Target, the bacterial REDY-like protein HapK: MPKFKMLVLSNAVDARDEEFNRWYDEVHLRDVFRVPGVTGAERYRMRSGKGWKYLAIYELECDDPAAVERELMARAGTDAMQMTDAFDMQSFYMGSAELITPFRAA

Starting minibinder: VDEKEKALLILLFLMRMLLLIVKKIKKNGKKTKKSKKLIKKLVKAIMKQYKKYKKASGDDEPDFDADDPEFQKIIKLMKKLLNN

The predicted pose of the binder on its target:
């Protein structure tokens, strides 16, 4: 079965990072986990911030990551996935990627 | 999803967020400097995303119905909010 990840690059509005991170960690990750196919999540702060300060990486177990993307976007901004106004709507990226080469240290 | 569908999904999400913010303002009956700034940023994001959707469509026949009454309500609302 092919393996996928979903990536979200984002910023907080006007230095509202504390509010943004609280919402992300305490509310948003749980709502994303309710989307069928999402099985893991890690959040990162970008060390070289050229355009985005935050990265979320989601592990997907699904036949089609497009179905996960559609469901996520259908829920976002509804009661099922409430959004914060500390999330910068002008500067986010969302996308999925397929694993093409697994490489591990022996 | 392909680039055209992704651009549409993001556009619809942004429009939903604008409608929610306007509904909240109407319920509370109060505009603030902070909420006006947020609305202006969101309208700019919607216009930028609409351009991305048109570019990703590749021709003049969009899947999105520009004459949709709900879309026209959003456009009229955006124009009103930008003039305030």

All structures and outcomes here are computed rather than measured, so real binding may differ.

## Variant 1

Q: With the starting design as the reference, what do the binder mutations E5R, L9E and K48Q do?

A: Predicted affinity falls sharply. Binder Glu5 forms a salt bridge with target Arg70, whereas Arg5 faces it with a like charge. Nearby in helix 1, Glu9 loses leucine's contact with target Met73. Repulsion and lost hydrophobic packing probably both contribute, while Gln48 only grazes the target.

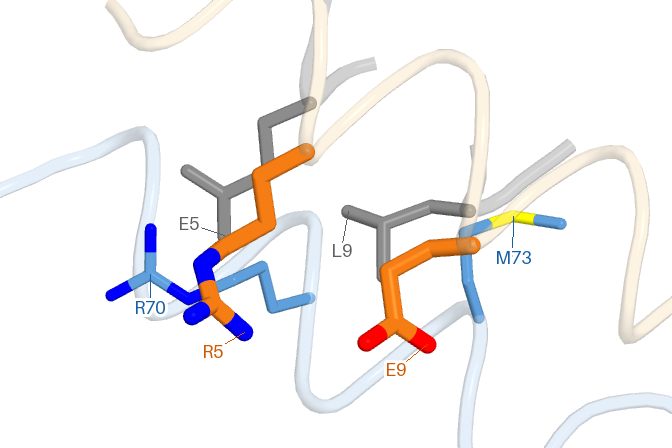
L9E and E5R by target Arg70 and Met73, with old side chains gray, new ones orange and target residues blue. In every panel, a dashed line is a polar contact in that particular model; a bond that most other predictions lack is treated as absent in the text.

## Variant 2

Q: How does E5I fare alongside L42F and A45S in helix 2?

A: The variant ranks far lower. Uncharged Ile5 cannot keep the salt bridge to target Arg70. Phe42 still lies against target Met89 and Ser45 gains a hydrogen bond to target Gln90, but these apparently do not compensate.

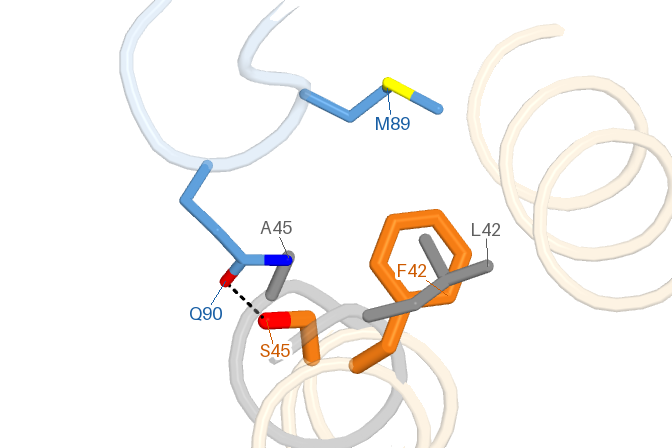
L42F and A45S with target Met89 and Gln90.

## Variant 3

Q: What follows from L9V, K34Q and A45Y?

A: They are expected to hurt badly. Val9 and Tyr45 keep their predecessors' partners, and Gln34 withdraws from target Arg16. However, the binder shifts and its Val1 loses hold of the target, perhaps because the altered side-chain sizes no longer fit the original placement.

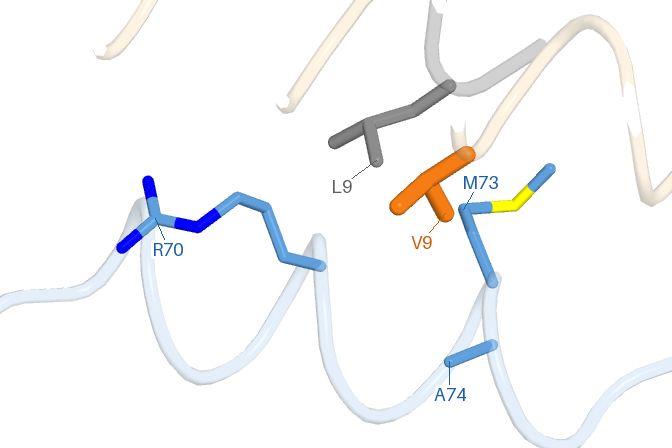
L9V with target Arg70, Met73 and Ala74.

## Variant 4

Q: What happens with L9M, R16L and L42Y?

A: Predicted affinity drops steeply. Binder Arg16 hydrogen-bonds to the backbone of target Met73 and Ala76, which a leucine side chain cannot do. Met9 and Tyr42 retain the old partners, making those lost bonds a plausible cause.

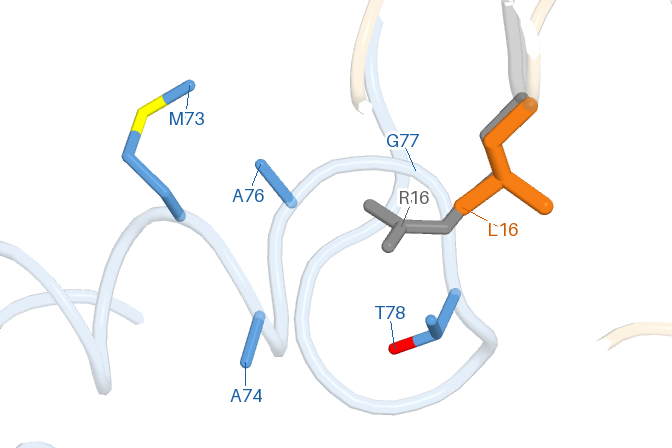
R16L with target Met73, Ala76, Gly77 and Thr78.

## Variant 5

Q: Where do V1W, L14F and L38N place the design?

A: It ranks lower. Trp1 reaches target Met73 but lacks Val1's backbone hydrogen bond to target Glu69. Phe14 loses leucine's contact with target Phe92, and Asn38 trades packing on target Asp85 for a hydrogen bond to target Asp14. No single cause stands out.

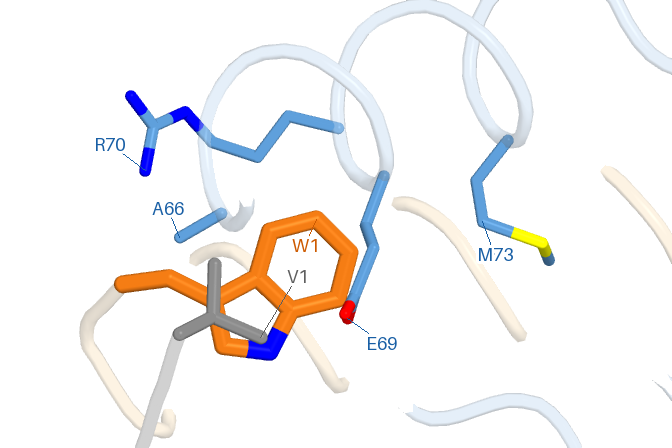
V1W with target Ala66, Glu69, Arg70 and Met73.

## Variant 6

Q: What is the effect of F13V, L14M and R16H, all in helix 1?

A: Predicted affinity is about unchanged. Val13 gives up target Met83 and Phe92, and Met14 also lets go of Phe92. His16 preserves the backbone hydrogen bond to target Ala76 and the packing on Gly77 and Thr78, which may help explain why the thinner hydrophobic contact is tolerated.

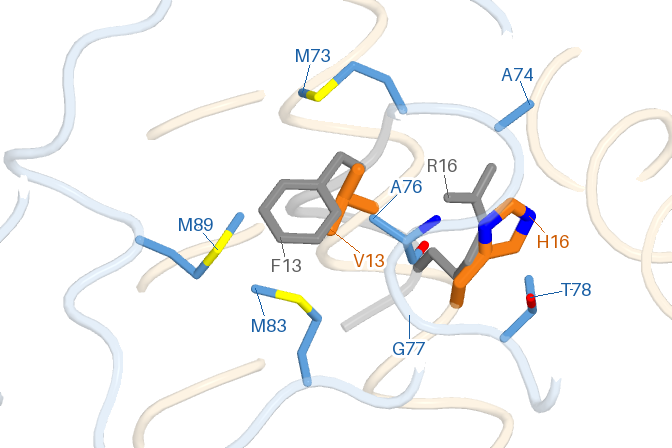
F13V and R16H with target Met73, Ala76, Met83 and Met89.

## Variant 7

Q: How do F13M, R16T and K41L compare with the reference?

A: They rank much lower. Met13 misses target Met83 and Met89, short Thr16 makes no lasting contact, and Leu41 forfeits lysine's salt bridge to target Asp14. Since variant 6 tolerates reduced packing at position 13, the polar losses are likelier culprits.

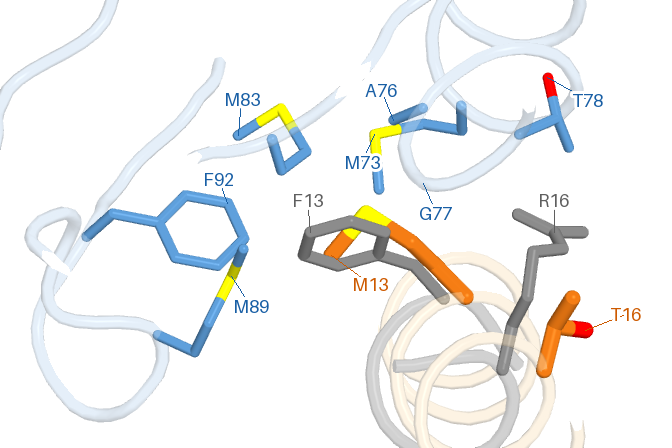
F13M and R16T with target Met73, Ala76, Met83 and Phe92.

## Variant 8

Q: What does trimming side chains with V1A, K6A and A45G do?

A: Predicted affinity falls. All three positions disengage: Val1 from target Ala66, Glu69 and Arg70, Lys6 from the backbone of target Met94, and Ala45 from target Gln90. The binder shifts, suggesting that these contacts help position it. Glycine may also weaken helix 2.

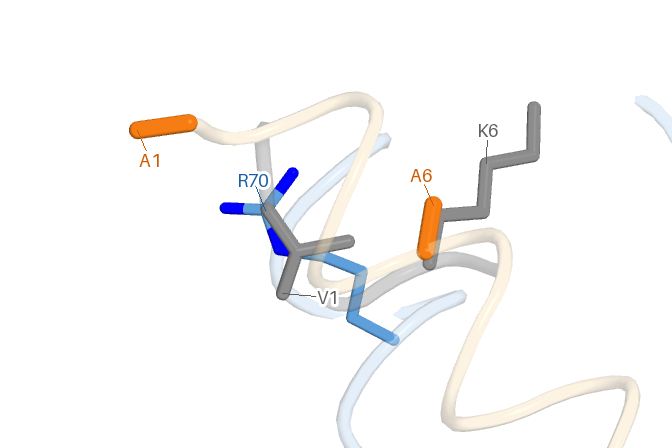
V1A and K6A with target Arg70, the old binder overlaid on the new pose.

## Variant 9

Q: What comes of L14F, R16Y and L20N?

A: The variant ranks far lower, and its placement is too uncertain to read contacts. In the reference, Leu14 touches target Met89 and Phe92, while Arg16 and Leu20 meet the loop around target Gly77. Two new rings and a polar replacement may disrupt that fit.

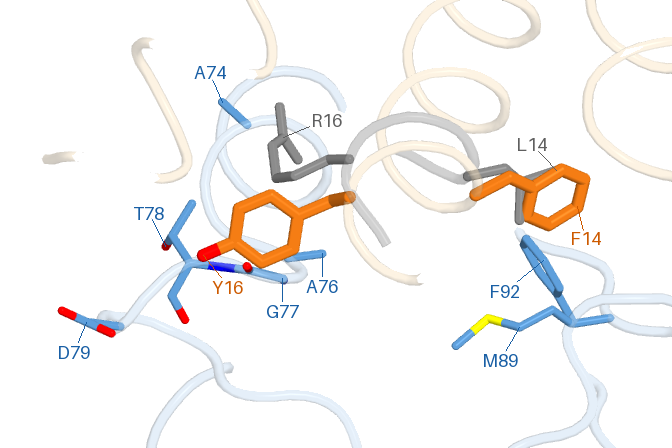
R16Y and L14F overlaid on the reference pose, with target Ala76, Gly77, Met89 and Phe92.

## Variant 10

Q: How does the binder respond to V1R, K44Y and K48L?

A: Its predicted affinity falls a long way. Positions 44 and 48 have little or no contact before or after, whereas Arg1 loses all of valine's contacts. A positive charge may be unwelcome near target Arg70.

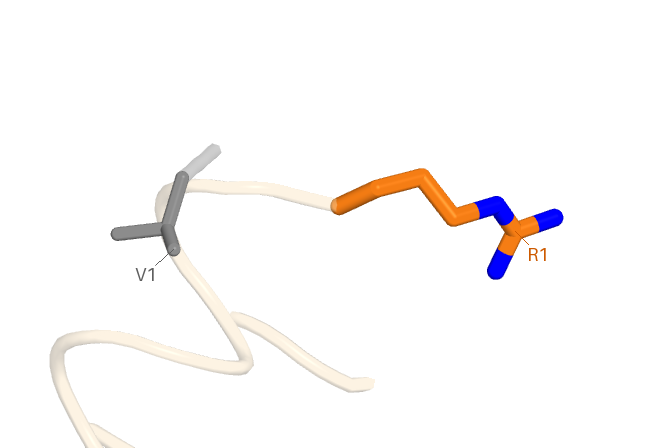
V1R, with the old binder overlaid on the new pose and no target residue close enough to draw.

## Variant 11

Q: What if L9Q, M17Q and K41Q introduce three glutamines?

A: This is expected to hurt greatly. Gln9 keeps leucine's partners, but Gln17 only skims the surface where Met17 rests on target Met83 and Met89. Gln41 loses the salt bridge to target Asp14. A neutral amide seems a poor substitute for either hydrophobic bulk or charge.

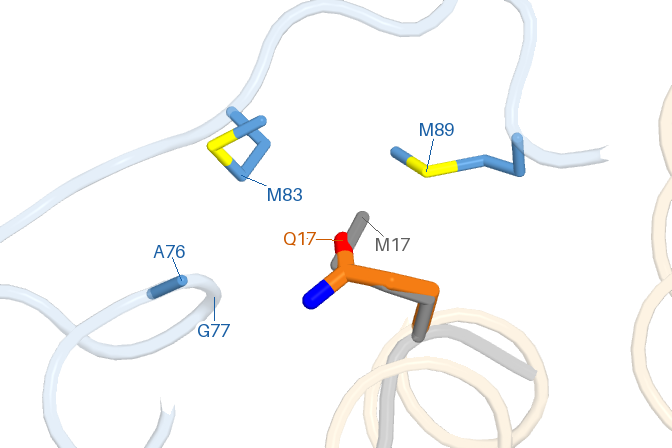
M17Q with target Ala76, Gly77, Met83 and Met89.

## Variant 12

Q: How do K6E, L14Y and K34F rank?

A: They rank below the reference. Glu6 loses the hydrogen bond to target Met94, Tyr14 keeps target Met89 but not Phe92, and Phe34 leaves target Arg16. The binder also shifts, possibly because Glu6 is repelled by target Glu69.

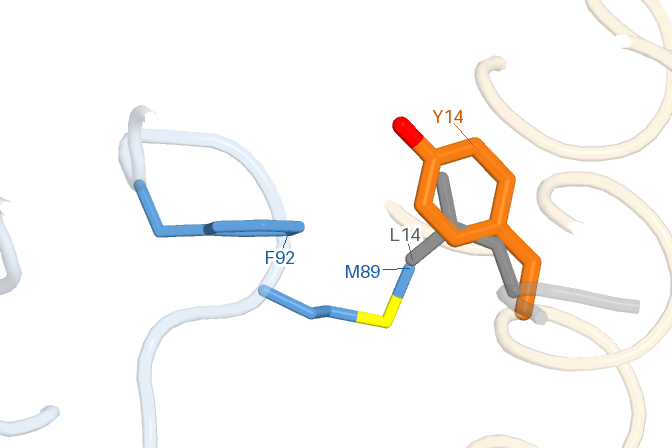
L14Y with target Met89 and Phe92.

## Variant 13

Q: What do K4R in helix 1 and the loop mutations K31M and D67N do?

A: Predicted affinity holds about level. None of these positions has a lasting target contact before or after, which probably explains the tolerance.

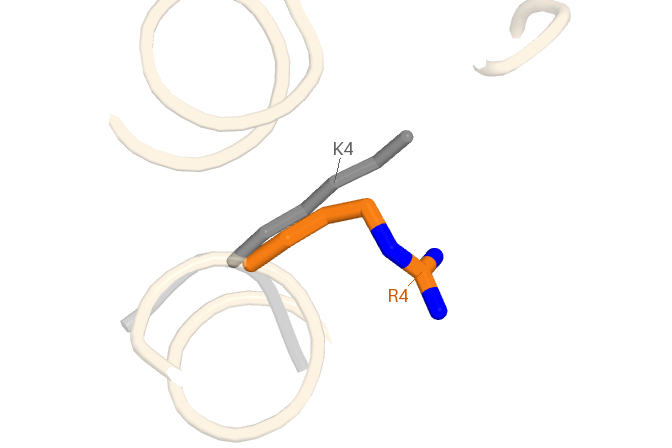
K4R, with no target residue close enough to draw.

## Variant 14

Q: What is the outcome of K6M, K34R and K41R?

A: Predicted affinity rises, and this becomes the reference. Met6 exchanges a hydrogen bond for packing on target Glu69 and Met94. Arg34 remains near positive target Arg16 but adds salt bridges to target Glu19 and Asp85. Arg41 keeps the bridge to target Asp14 and packs on Val13 instead of Gln90. Arginine's broad charged group plausibly suits this acidic area, though no mutation is tested alone.

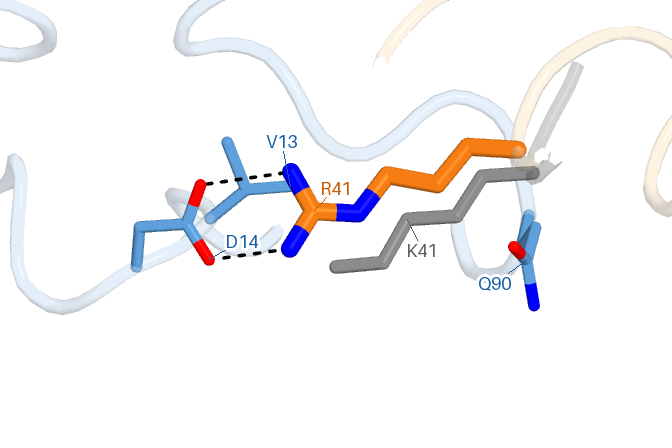
K41R with target Val13, Asp14 and Gln90.

## Variant 15

Q: On this reference, what do E5Q, L14M and R34Y do?

A: The variant ranks lower. Gln5 loses the salt bridge to target Arg70. Tyr34 hydrogen-bonds to target Arg16 but gives up the bridges to Glu19 and Asp85. Met14 still touches target Met89, so the lost charge pairs are the likelier explanation.

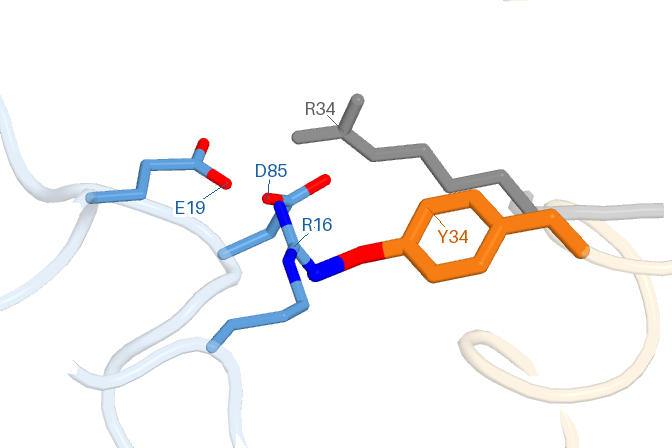
R34Y with target Arg16, Glu19 and Asp85.

## Variant 16

Q: How do L9I, K44H and A45Y fare?

A: Predicted affinity falls markedly. Ile9 adds target Ala74, but His44 leaves target Gln90 and Tyr45 only brushes it. The binder shifts, breaking the Glu5 salt bridge and the Val1 hydrogen bond. Variant 3 also shifts with a beta-branched residue at 9 and tyrosine at 45, so either could be responsible.

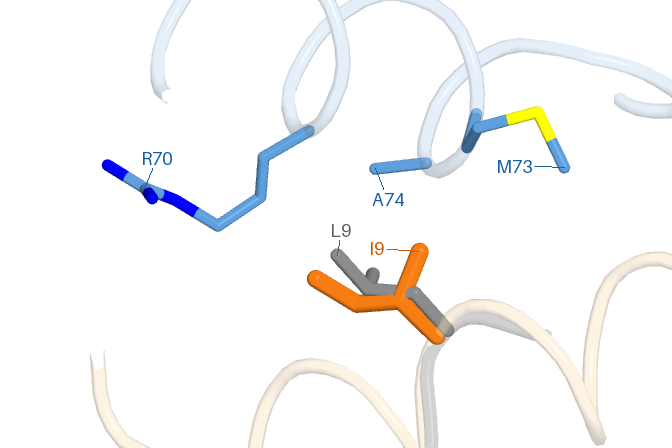
L9I with target Arg70, Met73 and Ala74, the old binder overlaid on the new pose.

## Variant 17

Q: What results from L9A, F13Y and L38I?

A: The design ranks far lower, with no reliable placement on the target. Alanine removes much of the side chain that rests on target Arg70 and Met73, and Tyr13 may push a hydroxyl into phenylalanine's hydrophobic site. Any effect of Ile38, where leucine meets target Asp85, is unknown.

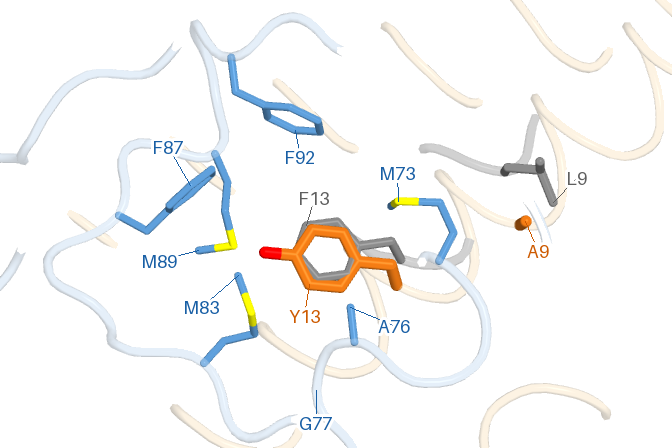
F13Y and L9A with target Met73, Met83, Met89 and Phe92.

## Variant 18

Q: What about L9Y, L42Y and K44L?

A: They are expected to hurt considerably. Both tyrosines retain leucine's partners, while Leu44 loosens from target Gln90. Elsewhere, binder Phe13 loses target Phe92, Met17 loses target Met89, and Arg34 loses its bridge to target Glu19. The larger rings may prop the surfaces apart.

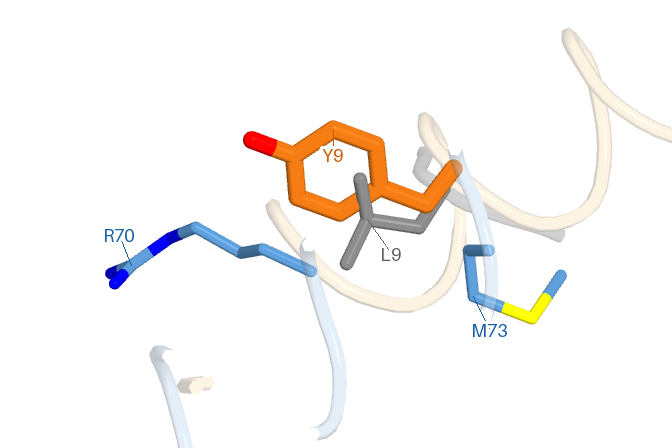
L9Y with target Arg70 and Met73.

## Variant 19

Q: What do I21A, L38N and D65F do?

A: Predicted affinity rises, making this the reference. Asn38 touches target Asp85 as leucine does, and positions 21 and 65 have no lasting target contact. Binder Arg34 and Arg41 move closer to target Arg16, but the contacts do not explain the gain. L38N also appears in the lower-ranked variant 5, so it cannot simply take the credit.

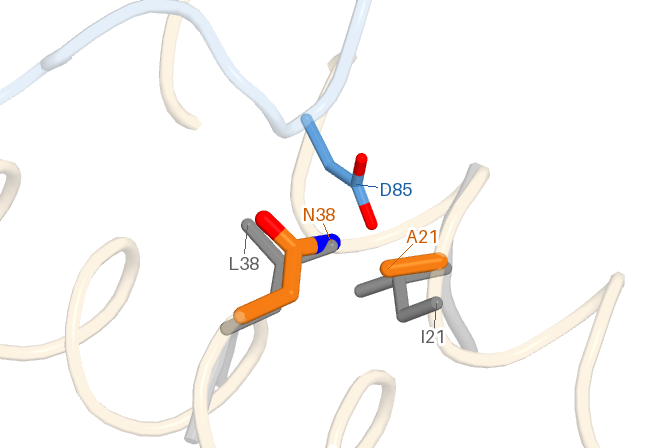
L38N and I21A with target Asp85.

## The final design

Variant 19 is the best overall, carrying K6M, I21A, K34R, L38N, K41R and D65F. It ranks far above the start, and its interface is predicted with confidence.

Final sequence: VDEKEMALLILLFLMRMLLLAVKKIKKNGKKTKRSKKNIKRLVKAIMKQYKKYKKASGDDEPDFFADDPEFQKIIKLMKKLLNN

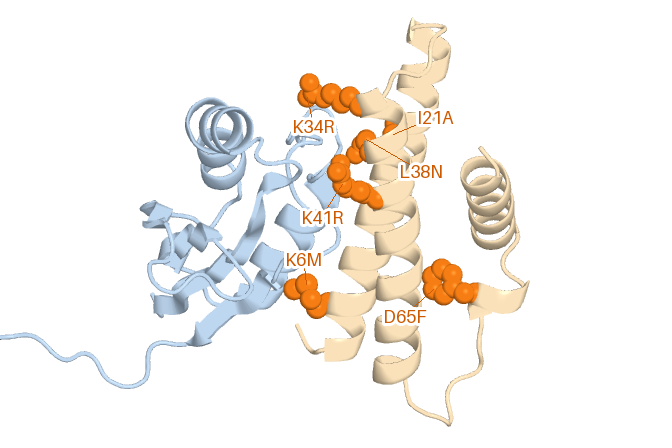
The final complex, with the target pale blue, the binder pale orange and mutated side chains as orange spheres.

## What HapK wants from a binder

The predictions favor a hydrophobic face on binder helix 1, with Leu9, Ile10, Phe13, Leu14 and Met17 covering target Met73, Met83, Met89 and Phe92, joined by Leu42 from helix 2. Every variant replacing Leu9 or Leu42 ranks far lower, although always alongside other mutations. Position 13 tolerates valine in one combination.

Around that face, the predictions favor Val1 and Glu5 by target Arg70, Met6 against target Glu69, and a residue at 16 that hydrogen-bonds to the backbone of target Ala76, such as arginine or histidine. Helix 2 does best with arginines at 34 and 41, pairing with target Glu19, Asp85 and Asp14, and with a small alanine at 45 beside target Gln90.

They argue against positive charge near target Arg70, neutral residues in place of the salt bridges, polar residues in the hydrophobic patch, and aromatic rings at binder positions 9, 14, 42 and 45.